The binder covered a patch of an outer membrane beta-barrel domain-containing protein from Gammaproteobacteria, where neighbouring strands and their loops presented a mix of hydrophobic and acidic side chains.

Target sequence: MKRLMMAAALFLVTLTAQAEGTSQFRVGAAAAFTDYEGDPSFPVEDSGLGVQFYAQAQLTKSFAVEFGYFNSGAFEQDIAPGESDGPVEIRLGGFNIAAVGYLPIFKESDTDIDLFGKIGLYDYDIDLTVTEGPSKVPGSLGHETGFLIGAGFVLNISDQLGIRTSFDWYDINNADLWSLGLGAEFRF

The starting design was a 68-residue minibinder that laid two helices across this surface: SLEGRIAFYEMVIRMAREQLPRLFERLRKAGGEEAERIREEIRKLQAMAGLVEQILRRARQKLAEARA

This is the structural model for those sequences.
């Protein structure tokens, strides 16, 4: 079964590449500036620095499927100026799948930008780390799936290189997670 | 704030206590190596929750002292 699925995937990729030209795939990495906003009964409000990695298969001129990884970075309660980090950190990490739509703009200028929007699912773990002296004690608070909606643009540096800015909303168990990603992608 | 930290720690403990029954249910259905992985996960979660409870008790004591 795995070999048949892999062979089918490779065959579809080959056919798509012939139909759509040479740049049928992208891979990218980004820094993600994250902001967690819980509801009033859940008093966590913090910012984090996370990462995104993604791969896309371009199915048409305007439509792609994205598989990605997103890690939110650590969130801690009550970090104020001059305070040490708290002993308890929460981190979200997981994988997403999304449908991505592209709209090129400024085609007739020296600036070549594609707008995009995406909608999908984020399948993630809620991880906890408790620090007690030199020891860090990990634990998992669960595994959830939420909706992902994003929008942004890609500055096309060349046929092979782009700079992506992505603003994403994640529906996280009674909370909103906002992410601003800035990164680079390579197309082939 | 100290009150905010206490609420956060209480939330963490609540989430851990909600997760434990799920893990025990999975353990009931599991065997062999899967069962051992689940037992380890339970042990880690219980240890983490115990530490957070200690941190919470200290935070509540600090709050009580500040209000006295």
């Amino acid at each position: 079964m795995k070999r048949l699925m892999m062979a089918a995937a490779l065959f579809l990729v080959t056919l798509t590449a012939q139909a759509e030209g040479t740049s049928q795939f992208r891979v990218g990495a980004a820094a993600a500036f994250t902001d967690y906003e819980g509801d009033p009964s859940f008093p966590v409000e913090d910012s984090g620095l996370g990462v995104q990695f993604y791969a896309q298969a371009q199915l048409t001129k305007s439509f792609a499927v994205e598989f990605g990884y997103f890690n939110s970075g650590a969130f801690e309660q009550d970090i104020a100026p001059g305070e040490s980090d708290g002993p308890v950190e929460i981190r979200l990490g997981g994988f997403n799948i999304a449908a991505v739509g592209y709209l090129p703009i400024f085609k007739e200028s020296d600036t070549d930008i594609d707008l995009f929007g995406k909608i999908g699912l984020y399948d993630y773990d809620i991880d906890l780390t408790v620090t007690e002296g030199p020891s860090k004690v990990p634990g998992s608070l669960g595994h959830e799936t939420g909706f992902l909606i994003g929008a942004g643009f890609v500055l096309n540096i060349s046929d092979q290189l782009g700079i992506r800015t992505s603003f994403d909303w994640y529906d996280i168990n009674n909370a909103d997670l906002w992410s601003l990603g800035l990164g680079a992608e390579f197309r082939f | 704030s100290l009150e905010g930290r206490i609420a956060f720690y209480e939330m963490v403990i609540r989430m851990a206590r909600e997760q434990l029954p799920r893990l025990f249910e999975r353990l009931r259905k599991a065997g062999g190596e899967e069962a051992e992985r689940i037992r380890e996960e339970i042990r880690k979660l219980q240890a983490m929750a115990g530490l957070v409870e200690q941190i919470l008790r200290r935070a509540r004591q600090k709050l009580a002292e500040a209000r006295a």

Nothing was measured in a lab: the structures were computed, and every effect was judged from the predicted interface.

The first candidate carried K44Q, in the binder's second helix, where the lysine only grazed the target's P138. Under this change, the predicted interface became neither stronger nor weaker. Glutamine settled against P138, but the closer fit apparently added little, and the starting design was retained.

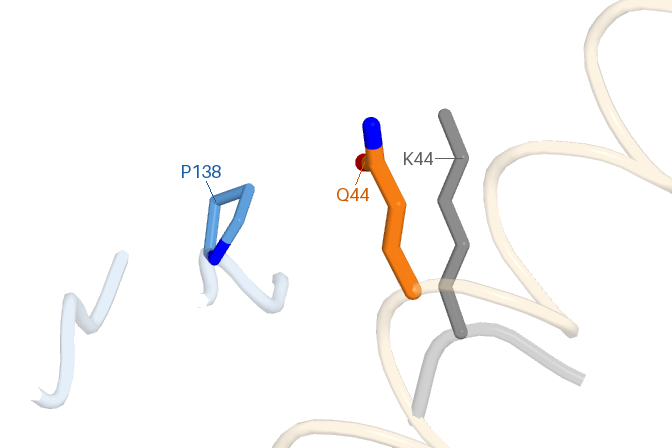
K44Q beside target P138, with the old side chain in gray, the new one in orange and the target residue in blue. Throughout, dashed lines are the polar contacts of just the one model drawn; some don't hold up in repeat predictions, and the text doesn't count them.

A turn along that helix, M48R replaced a methionine lying against target L128 and V130. Adding it was expected to make no real difference to binding. The binder shifted position, with arginine touching target L128 and G139 and hydrogen bonding to the backbone of L128 and V137. Those bonds may only have repaid the cost of bringing a charge onto a greasy surface.

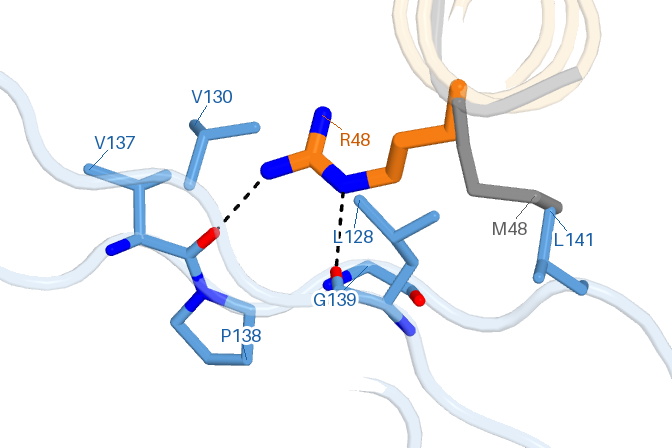
M48R among target L128, V130, V137 and G139, with the old binder laid onto the new pose.

In the first helix, M15V shortened a side chain that reached target F42, I126 and L141. In this variant, modelled binding was weaker than in the starting design. The binder could not be placed reliably, so there were no new contacts to interpret. Valine probably lacked the reach, and its branched shape also suits a helix less well.

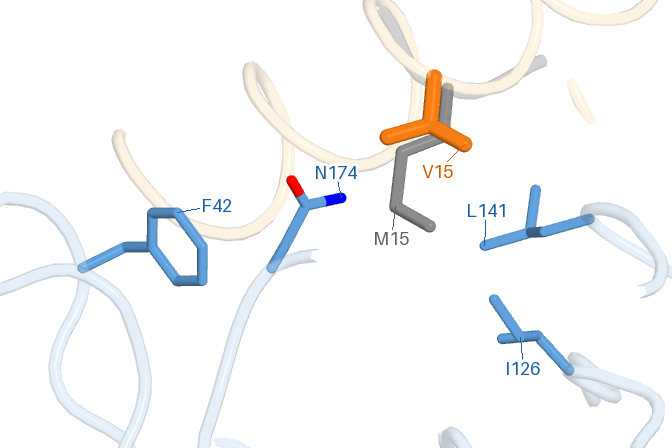
M15V with target F42, I126 and L141.

L51E put an acid in the second helix, where leucine rested on target V130, E132 and V137. The interface was predicted to weaken, and again no trustworthy arrangement emerged. A carboxylate would make a poor partner for the valines and would probably be repelled by E132.

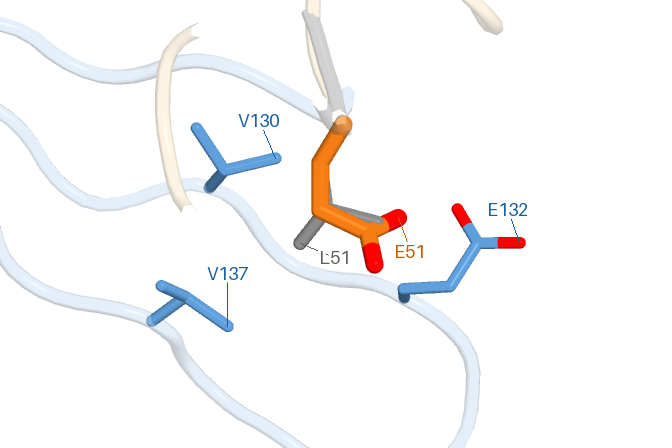
L51E near target V130, E132 and V137, with the variant laid onto the earlier design's pose.

L51V exchanged that same leucine for a smaller hydrophobic residue. This was expected to leave binding about where it was. Valine lost target V137 but held V130 and E132, suggesting that nonpolar character mattered more here than length.

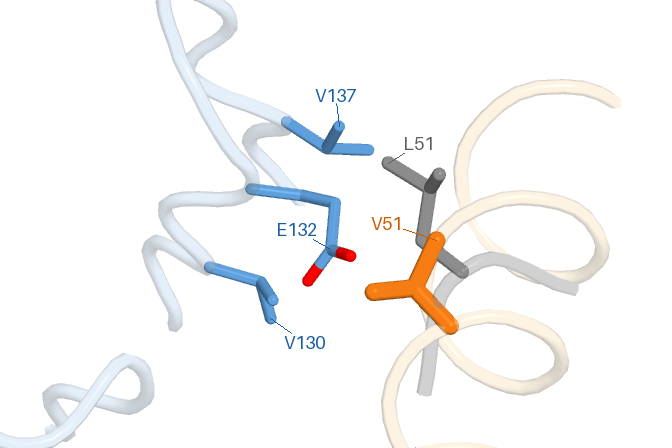
L51V with target V130, E132 and V137.

F8Y added a hydroxyl to a first-helix ring nestled among target V44, Q77, V88 and I90. The variant's computed hold on the target was about as strong as the starting design's. Tyrosine gave up V44 and hydrogen bonded to the backbone of V88, plausibly an even trade.

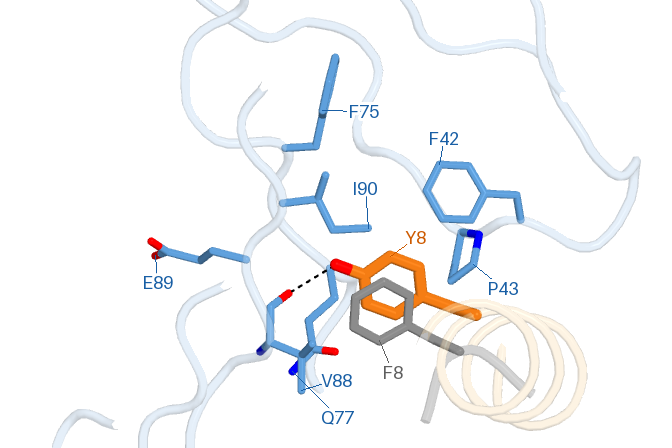
F8Y among target residues including Q77, V88 and I90.

The next candidate paired F8Y with L2Q, at a first-helix leucine that had no consistent contact with the target. Under the pair, the predicted interface was essentially as strong as before. Glutamine merely brushed target E83, while tyrosine kept the old ring's neighbours, added target E76 and hydrogen bonded to the backbone of F75, V88 and I90. Binder V12 and M48 gained packing, but binder R58 lost its salt bridge to target E132. The richer contacts did not account for the flat result.

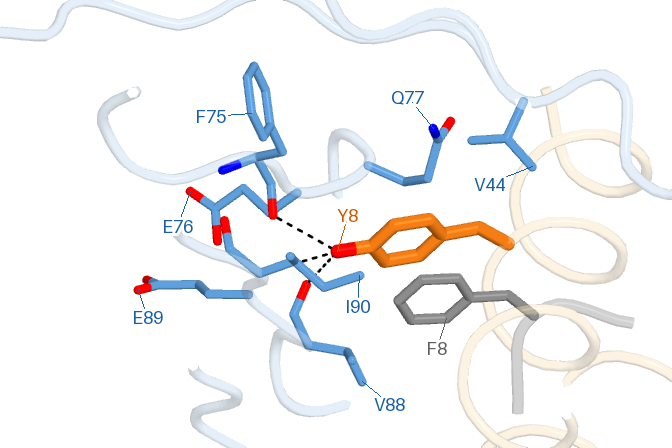
F8Y in the paired candidate, with target V44, F75, E76, Q77, V88 and I90.

R5K altered a first-helix arginine that leaned on target Q77 and formed a salt bridge with E83. Introducing it made no appreciable difference to predicted binding. Lysine lay against target I79 instead, so that salt bridge seemed dispensable in this setting. The starting design remained the best design so far.

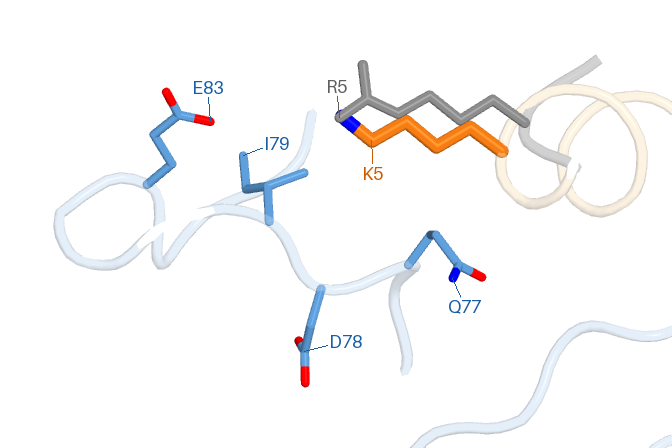
R5K near target Q77, I79 and E83.

I55K placed a positive charge in the second helix, where isoleucine touched target P87. In this variant, modelled binding was stronger than in the best design so far, and the change was kept. Lysine stretched across target V88 and V130, hydrogen bonded to the backbone of G86 and T131, and formed a salt bridge with E132. Binder R58 and K62 also gained salt bridges, to target D85 and E83 respectively. A hydrocarbon stem with a polar tip probably suited this boundary between greasy and acidic surface.

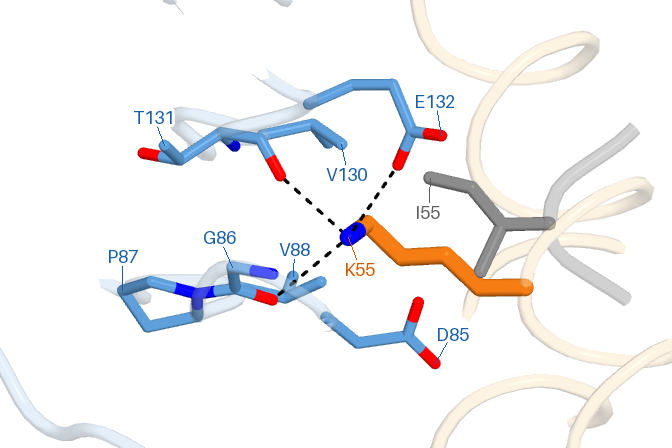
I55K with target G86, P87, V88, V130, T131 and E132.

On that background, M48A cut back the methionine, which now lay against target L128, V130, G139 and L141. Under this change, the predicted interface became much stronger, and alanine was carried forward. It only skimmed target L128, V130, V137 and P138, while binder V12 picked up target V88. These contacts hardly explained so large a gain. Perhaps a small residue let the helices seat more comfortably than either methionine or arginine had allowed.

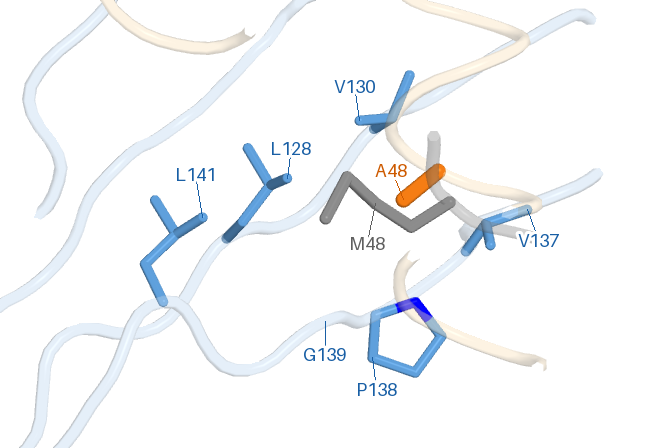
M48A facing target L128, V130, V137, P138, G139 and L141.

R5K then returned in the design carrying I55K and M48A, whose arginine still met target Q77 and E83. Adding it was expected to leave binding much the same, and it was set aside. This time lysine preserved both the packing and the salt bridge, as might suit a conservative swap, although binder V12 slipped off target V88.

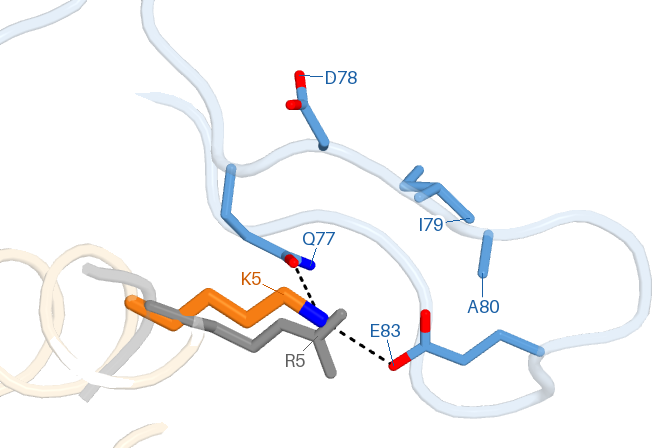
R5K with target Q77, D78, I79, A80 and E83.

R14Q and K55Y came together. The first-helix arginine had no lasting target contact, whereas the lysine engaged target G86, V88, V130, T131 and E132. In this variant, computed binding was stronger than in the best design so far, and both changes were kept. Binder Q14 and E10 now met target F42, and binder A48 settled onto target L128. Tyrosine covered target D85, G86, V88 and V130 and retained the backbone hydrogen bond to T131. Binder positions 55 and 58 lost their salt bridges to target E132, and binder V12 lost target V88. Broader packing may have outweighed those losses, but neither change could be credited alone.

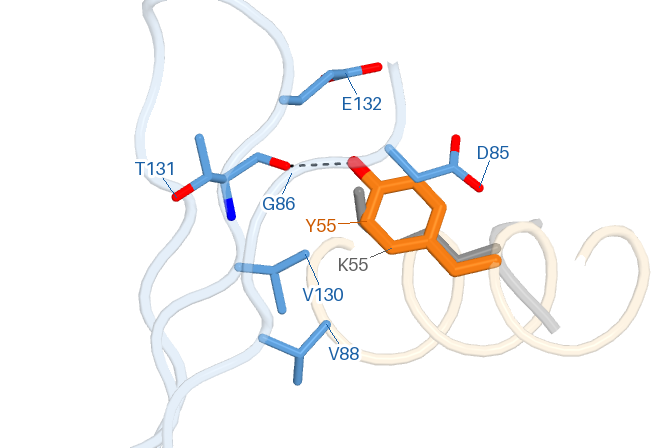
K55Y with target D85, G86, V88, V130, T131 and E132.

E10M and E18Q next removed acids from the first helix, the former resting on target F42 and the latter just reaching target N173. Under these changes, the modelled interface was neither stronger nor weaker, and they were dropped. Methionine stayed on F42, glutamine grazed target N174, and binder R58 added packing against target D85. Glutamate's carbon stem may already have supplied what that side of the F42 ring could use.

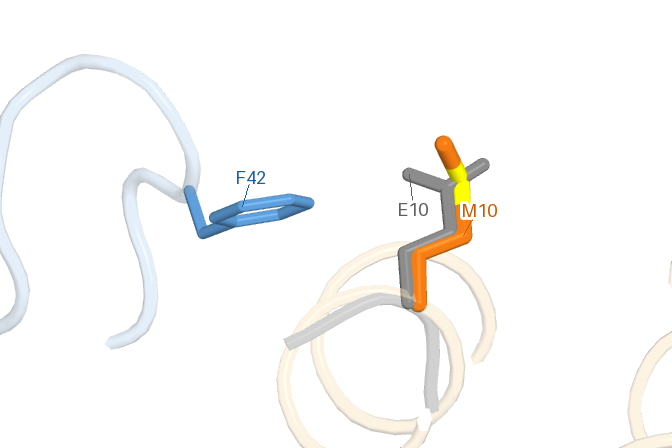
E10M beside target F42.

Another candidate combined G4Q, at a first-helix glycine in faint contact with target Q77, and K62S, at the second-helix lysine paired with target E83. Together they were expected to make little difference to binding, and neither was adopted. Glutamine still only brushed Q77, and serine had no regular partner. The lost salt bridge was probably worth little, unless replacing a helical glycine compensated for it.

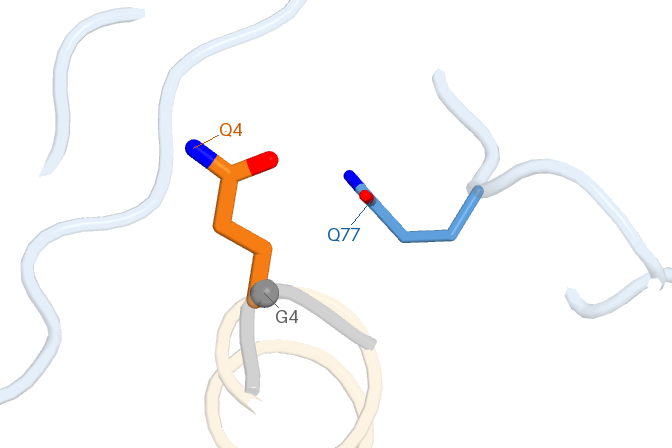
G4Q beside target Q77.

R5Y put an aromatic ring in place of the arginine contacting target Q77 and E83. In this variant, predicted binding was weaker than in the best design so far. Tyrosine kept Q77 and hydrogen bonded to the backbone of target D78 and I79, but could not form the salt bridge. Binder Y55 traded target D85 and V88 for P87, binder R58 lost its bridge to D85, and binder V12 regained V88. Since lysine had once let go of E83 without penalty, the cause may have been the missing positive charge near this acidic stretch, or the disturbance along the second helix.

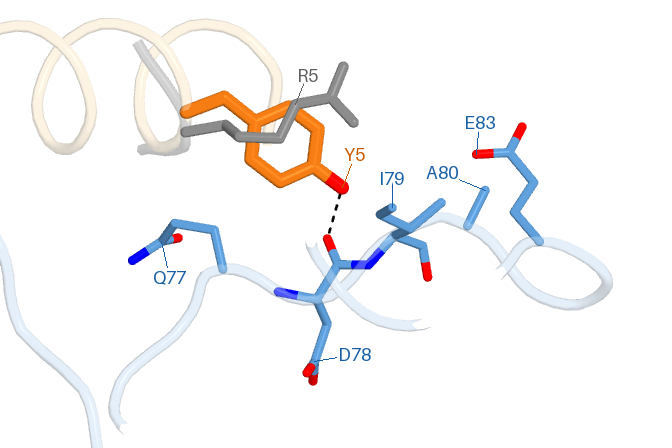
R5Y with target Q77, D78, I79 and E83.

The best design overall carried R14Q, M48A and I55Y, and was predicted, with a confidently modelled interface, to bind far better than the start.

Final sequence: SLEGRIAFYEMVIQMAREQLPRLFERLRKAGGEEAERIREEIRKLQAAAGLVEQYLRRARQKLAEARA

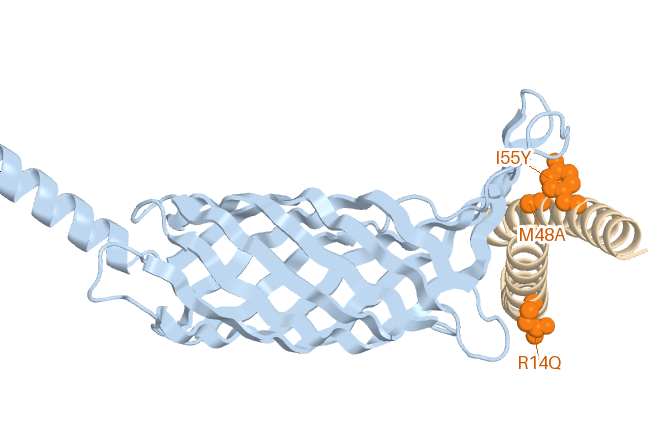
The final complex, with the target in pale blue, the binder in pale orange and the side chains that differ from the start as orange spheres.

The predictions favored a binder that covered this target's hydrophobic strands with nonpolar side chains of suitable size. On the first helix, binder F8 supplied an aromatic ring among target V44, F75, V88 and I90, with tyrosine an acceptable substitute. Binder M11 and Q14 met target F42, binder V12 met target L128, and binder M15 offered a long reach to target L141. On the second helix, the preferences were for a small residue at 48, the largest gain of the run, and leucine or valine at 51. Position 55 did best with a side chain that could cover target V88 and V130 while hydrogen bonding to the backbone of T131, as lysine did and as tyrosine did in the company of binder Q14.

Around the rim, binder R5 and K62 paired with target E83, binder R58 with target D85, and binder R22 with target E144. Individual salt bridges often appeared expendable, though the predictions favored arginine or lysine over tyrosine at position 5. They also argued against an acid at 51, valine at 15 and bulk at 48, and extra hydrogen bonds alone gave no assurance of tighter predicted binding.